The target was a DUF4189 domain-containing protein, with this sequence: MKSRRLTVLCMALLWSGQVVSADLVEPSEPPQEEKGIWAAIAYSQTDTKYGFFWGADKRQEAKDIAQKYCENAGGKACNVVTVFRNHRHWTDDDKTGFPYKHCGALAVADKVEHRFTPWGVNSAETRREAEDLALQACEAGGTQCKIREWVCT

The starting design was a 67-residue minibinder of three helices: QLSPEEKAEKLAKEVIRLLEAGELEEAREAYKEFYEHLVKNRGSQKFLEYSKKYQPQVLEEAERVLQ

The site had two main parts. A target loop presented F98 and P99, and binder residues from all three helices, including L19, Y31, L59, A62 and L66, gathered around it. Target strands presented the aromatic residues F52, F53, W54 and W150, which were met mainly by the binder's third helix. Salt bridges joined binder R42, K52 and E63 to target E61, E149 and K101, respectively.

All structures and changes in binding described here were computed, and none was measured.

## Variant 1: R28->L

R28->L, in the binder's second helix, left predicted binding essentially unchanged. Leucine kept contact with target G97 and F98 but lost T96, including the hydrogen bond that arginine had made to its backbone. That bond was apparently dispensable, though nothing was gained and the starting design was retained.

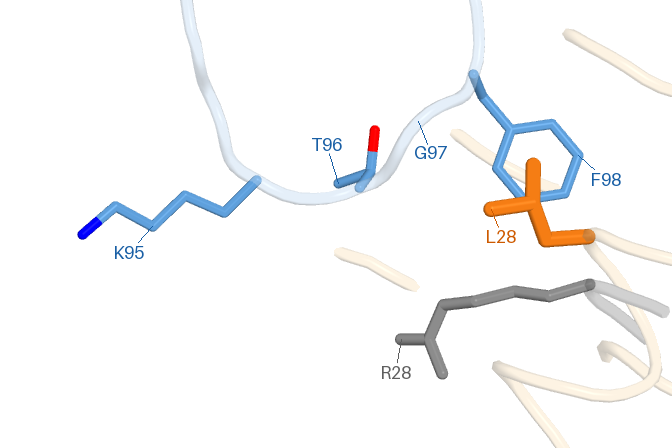
R28->L, with the old side chain in gray, the new one in orange, and target K95, T96, G97 and F98 in blue. Here and below, any dashes link polar atoms that lie close in one sampled model; the text goes by what most predictions agree on, which may be fewer bonds.

## Variant 2: Q55->L

Q55->L, in the third helix, gave a predicted gain. Glutamine had made no steady contact with the target, whereas leucine lay against target W54 and T153, and neighboring binder P56 now touched target K101. Covering part of the tryptophan ring with a nonpolar side chain probably supplied the benefit. This variant became the best design so far.

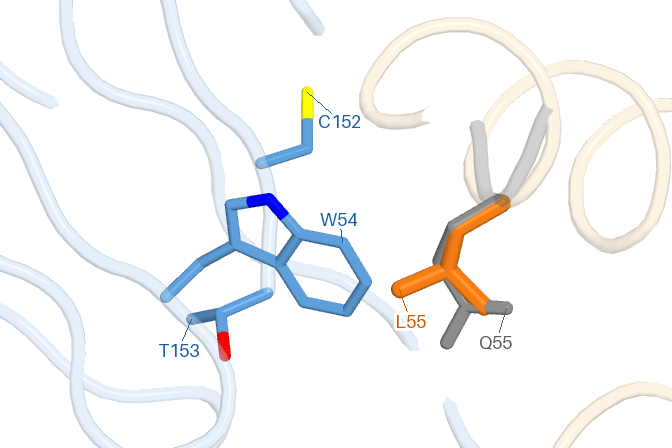
Q55->L beside target W54, C152 and T153.

## Variant 3: Q45->G

With Q45->G, the binder was predicted to bind more weakly. Near the start of the third helix, glutamine had rested against target Y69, and glycine had no side chain to replace that contact. Binder K52 and L59 also lost touch with target W54 and F98, respectively, perhaps because flexible glycine loosened the helix. Q45 was kept.

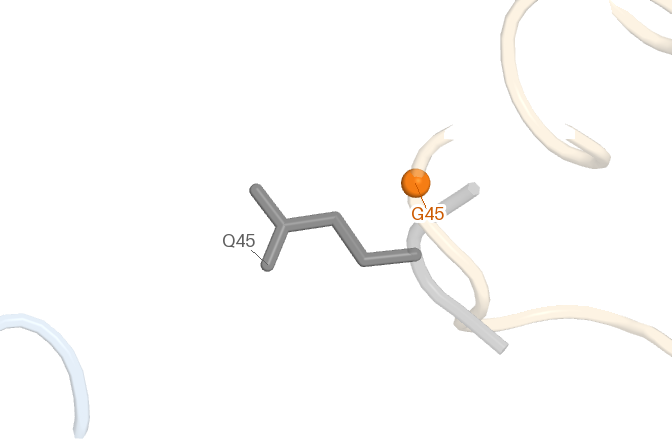
Q45->G, with the earlier binder superimposed on the new pose.

## Variant 4: A62->Q

The calculation strongly disfavored A62->Q, and the edit was dropped. The small methyl group of this third-helix alanine had sat against target F98. With glutamine, the binder could not be placed reliably, so there were no new contacts to interpret. A longer, polar side chain may have been hard to fit beside the ring.

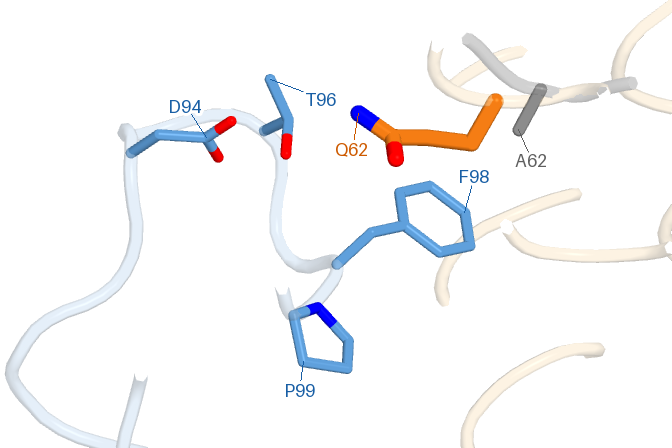
A62->Q with target D94, T96, F98 and P99.

## Variant 5: A62->M

A62->M produced a large predicted loss and was discarded. Methionine reached target P99 as well as F98, but binder Y31 and L59 came away from F98, and a salt bridge between binder E60 and target K101 disappeared. Because methionine is nonpolar, size was the likelier problem: it seemed to make its own contacts at its neighbors' expense.

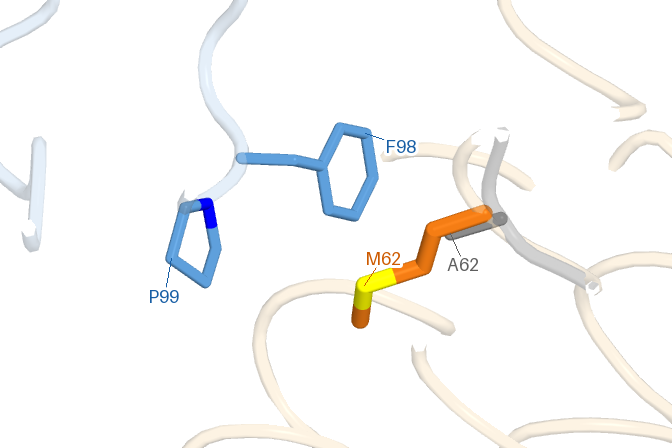
A62->M near target F98 and P99, with the earlier binder superimposed on the new pose.

## Variant 6: A62->V

A62->V was inferior by the score. Valine still touched target F98, but binder L59 no longer did, and binder R28 stopped lying against target T96. Every replacement tried here was larger than alanine, and the most compact one cost the least, suggesting a tight space beside F98. Alanine stayed.

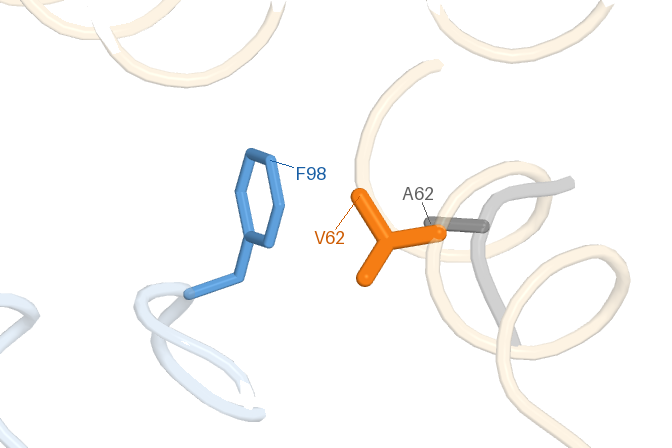
A62->V next to target F98.

## Variant 7: L59->Q

L59->Q, in the third helix, was predicted to destabilize the complex. Leucine had spanned target F98, P99 and K101, while glutamine reached only K101. That lysine also lost its contact with binder P56 and its salt bridge with binder E60. A polar amide was probably a poor partner for the loop's nonpolar rings, and L59 was retained.

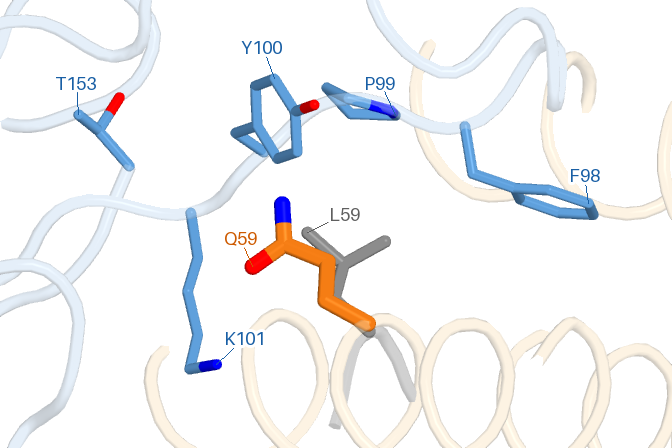
L59->Q with target F98, P99, Y100, K101 and T153.

## Variant 8: L38->I

L38->I, in the second helix, made no appreciable difference to the score. Isoleucine met target W54 as leucine had, and binder V15 picked up contact with target F98. The position appeared to accept either of these equally sized nonpolar side chains. The edit was not carried forward.

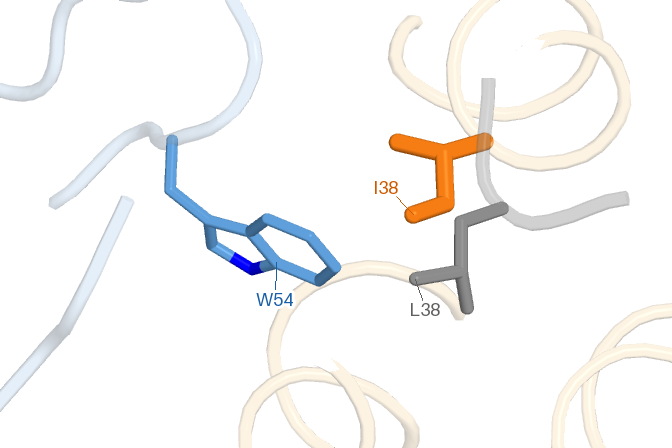
L38->I beside target W54.

## Variant 9: K52->R

K52->R, in the third helix, led to a predicted loss. Arginine preserved lysine's salt bridge to target E149, its hydrogen bond to the backbone of target W150 and its contact with that residue. It did not lie against target F52 and W54 as lysine had. Positive charge alone therefore seemed insufficient, and the fit of lysine's slender carbon chain among the rings probably mattered too. Lysine was kept.

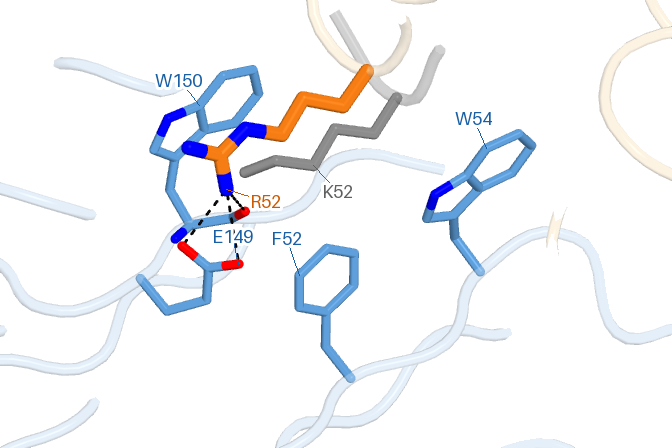
K52->R among target F52, W54, E149 and W150.

## Variant 10: E60->R

E60->R, a charge reversal in the third helix, was disfavored by the calculation. Glutamate had touched target K101 and formed a salt bridge with it, whereas arginine found no steady partner. Removing the attraction between opposite charges was the simplest explanation. E60 remained.

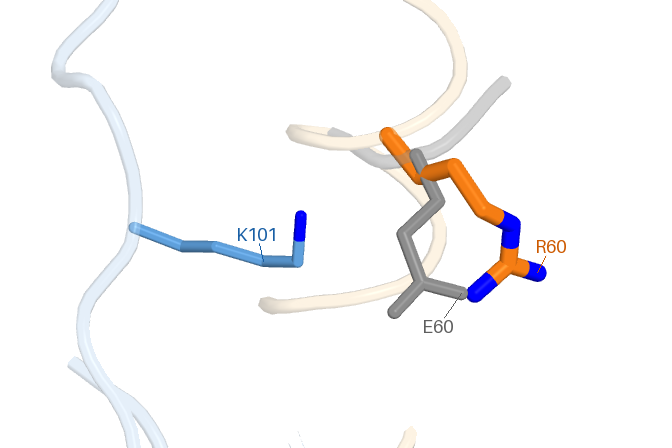
E60->R near target K101.

## Variant 11: A27->L

The variant carrying A27->L, in the second helix, was predicted to bind far more weakly and was set aside. Alanine had only grazed target F98, and with leucine no dependable arrangement of the complex emerged. The contacts could not establish a cause, although the added bulk may have crowded F98 or the binder's own helices.

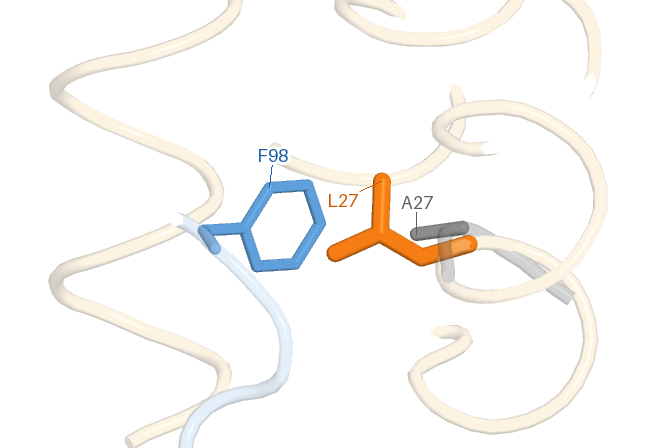
A27->L beside target F98, with the variant superimposed on the earlier design's pose.

## Variant 12: Y31->M

Y31->M, also in the second helix, was inferior by the score. Tyrosine had covered target F98 and P99, but methionine reached only F98. Binder V15 gained contact with F98 while binder L59 lost it. Aromatic rings often stack well against proline, which may explain the preference for Y31, and it was retained.

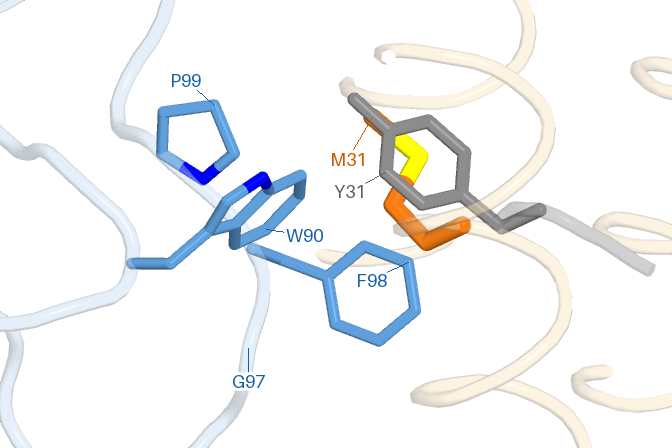
Y31->M with target W90, G97, F98 and P99.

## Variant 13: Y35->I

A predicted loss followed Y35->I, one turn farther along the second helix. Tyrosine had just brushed target I37, and isoleucine made no steady target contact. Binder R28 also ceased to rest against target T96. These small changes did not clearly explain the result. The edit was dropped.

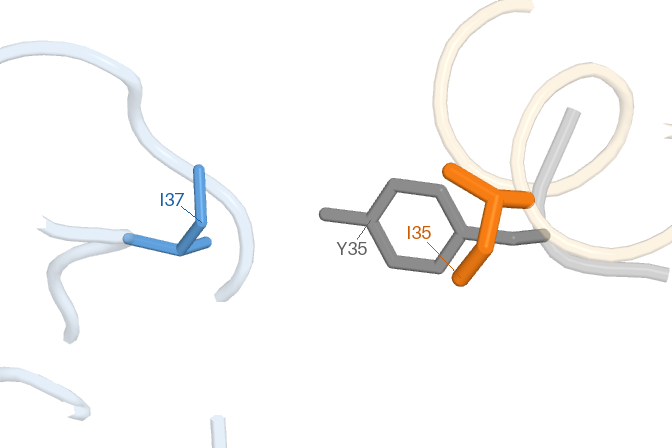
Y35->I near target I37.

## Variant 14: L66->S

L66->S, at the end of the third helix, was predicted to destabilize the complex. Leucine had lain against target T96 and F98, and serine held neither contact. The short, polar side chain probably left this part of the loop less covered. The best design so far still carried only Q55->L.

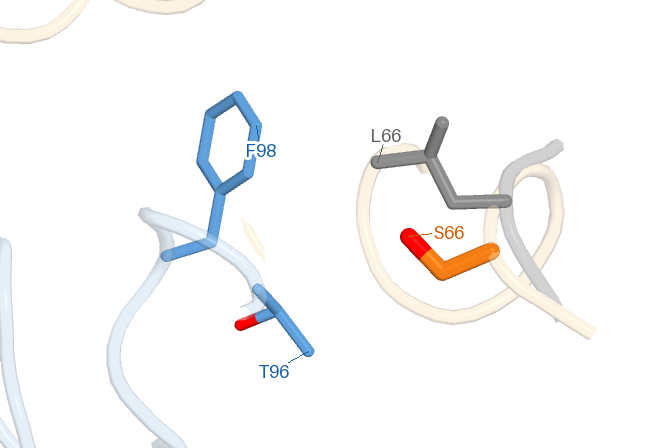
L66->S with target T96 and F98.

## Variant 15: P56->L

With P56->L, in the middle of the third helix, the binder was predicted to bind more tightly. Leucine kept proline's contacts with target K101, W150 and C152 and extended to R127. Elsewhere, target F98 gained binder V15 but lost binder R28 and L59, and binder L55 came away from target T153. Leucine's longer reach may have helped, as may the removal of a proline, which cannot donate a helix's usual backbone hydrogen bond. The edit joined Q55->L in the best design so far.

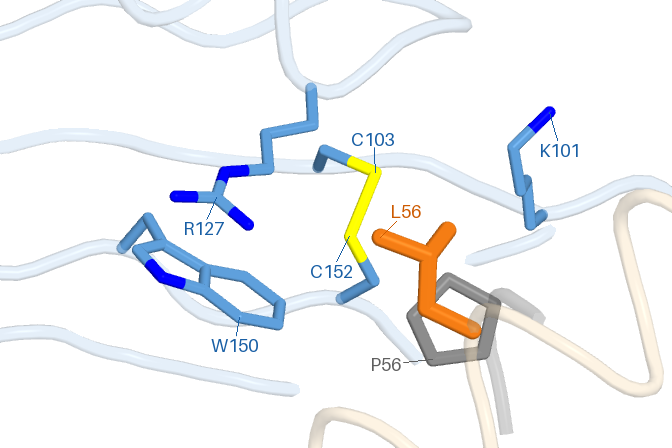
P56->L among target K101, C103, R127, W150 and C152.

## Variant 16: L56->K

L56->K caused a large predicted loss. Lysine still touched target R127 and W150, but lost target K101 and C152 and brought its positive charge close to that of R127. The binder shifted on the target, and its L66 lost contact with target T96. Repulsion between like charges was a plausible cause. L56 was kept.

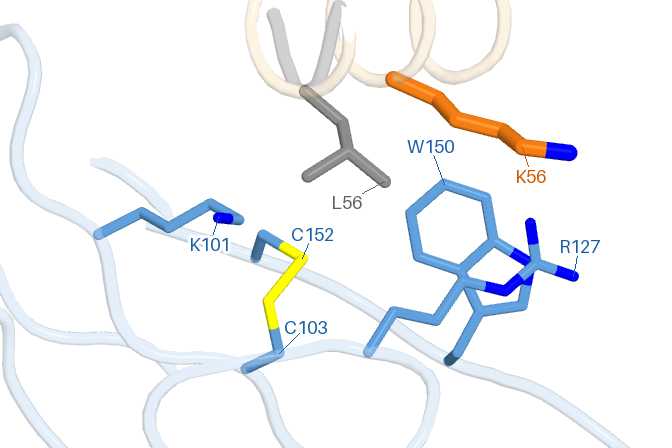
L56->K with target K101, C103, R127, W150 and C152.

## Variant 17: K52->F

K52->F was strongly disfavored by the calculation and was not kept. The modelled complex was too uncertain for its contacts to be read. Phenylalanine might have seemed suited to the aromatic surroundings, but its side chain could supply neither lysine's salt bridge to target E149 nor its hydrogen bond to the backbone of target W150. Together with K52->R, this suggested that both charge and shape mattered.

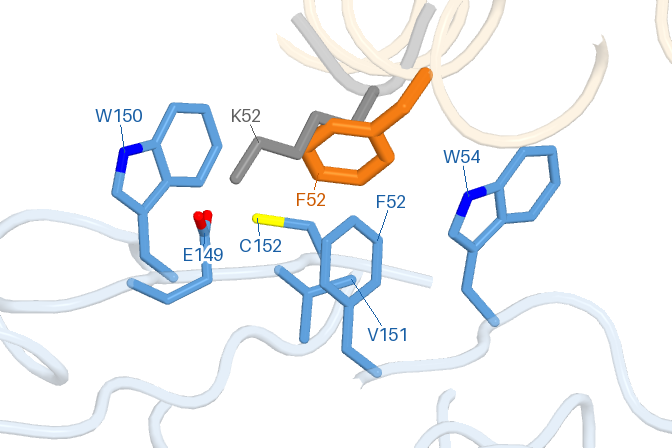
The binder edit K52->F among target F52, W54, E149 and W150.

## Variant 18: L48->R

L48->R, early in the third helix, scored about level with the best design so far. Leucine had touched target F53, W54 and Y69, while arginine touched target F52 and Y69. Binder Y35 gained contact with target W54, and binder R42 and E63 formed hydrogen bonds to the target backbone at W54 and K101, respectively. Meanwhile, binder G43 and Q45 lost their interactions with Y69. These changes may have offset one another, and the edit was not adopted.

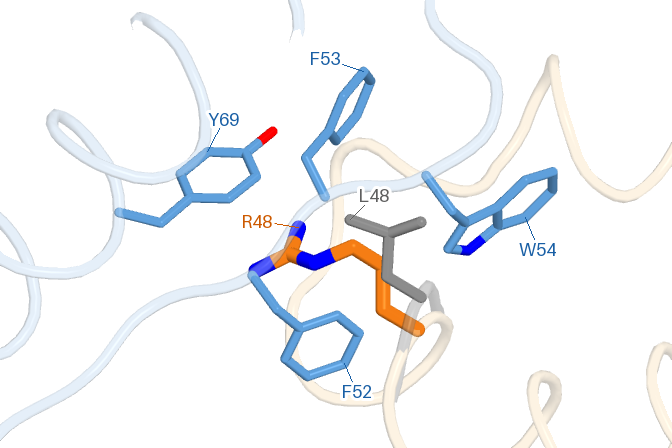
L48->R beside target F52, F53, W54 and Y69.

## Variant 19: L48->Q

L48->Q gave a large predicted gain and was carried forward. Glutamine gave up target Y69 but stayed against F53 and W54. Its side chain formed hydrogen bonds with the backbone and side chain of W54, and its own backbone also bonded to that residue. Binder Y35, F47 and L55 gained contacts with target I37, W54 and T153, respectively. An amide can both donate and accept hydrogen bonds, which probably let glutamine satisfy the strand's polar groups while preserving the contacts that arginine had lost.

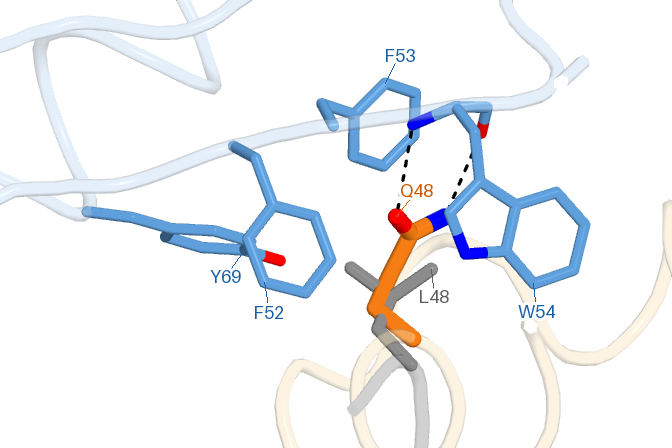
L48->Q beside target F52, F53, W54 and Y69.

## The resulting design

The best design overall combined L48->Q/Q55->L/P56->L and was predicted to bind far more tightly than the start, with a confidently modelled interface. Its sequence was: QLSPEEKAEKLAKEVIRLLEAGELEEAREAYKEFYEHLVKNRGSQKFQEYSKKYLLQVLEEAERVLQ

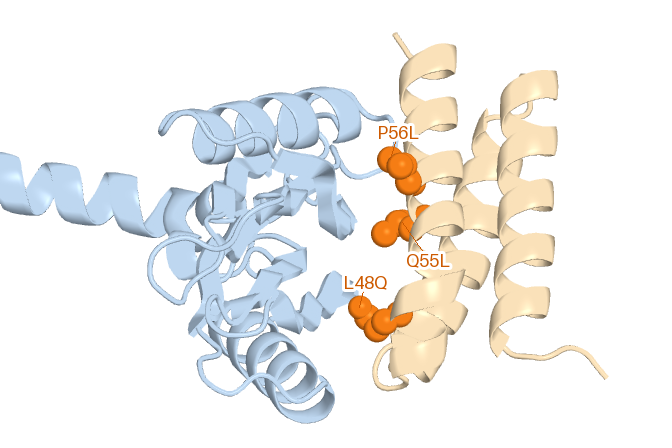
The whole final complex, with the target in pale blue, the binder in pale orange and the side chains from L48->Q/Q55->L/P56->L as orange spheres.

Along the target's strands, the predictions favored nonpolar contact combined with well-placed polar groups. Glutamine at binder position 48 hydrogen-bonded to target W54, while lysine at 52 lay among the aromatic rings and paired with target E149. Leucine was favored at binder positions 55 and 56, and glutamine over glycine at 45. Binder position 38 accepted leucine or isoleucine.

Around target F98 and P99, the predictions favored a close-fitting, largely nonpolar enclosure, with tyrosine at binder position 31, leucines at 59 and 66, and small alanines at 27 and 62. They also preferred glutamate at binder position 60, near target K101, and tyrosine at 35, while 28 tolerated arginine or leucine.

By the calculation, the changes most important to avoid were long or bulky side chains at binder positions 27 and 62, phenylalanine in place of the lysine at 52, and a positive charge at 56 beside target R127.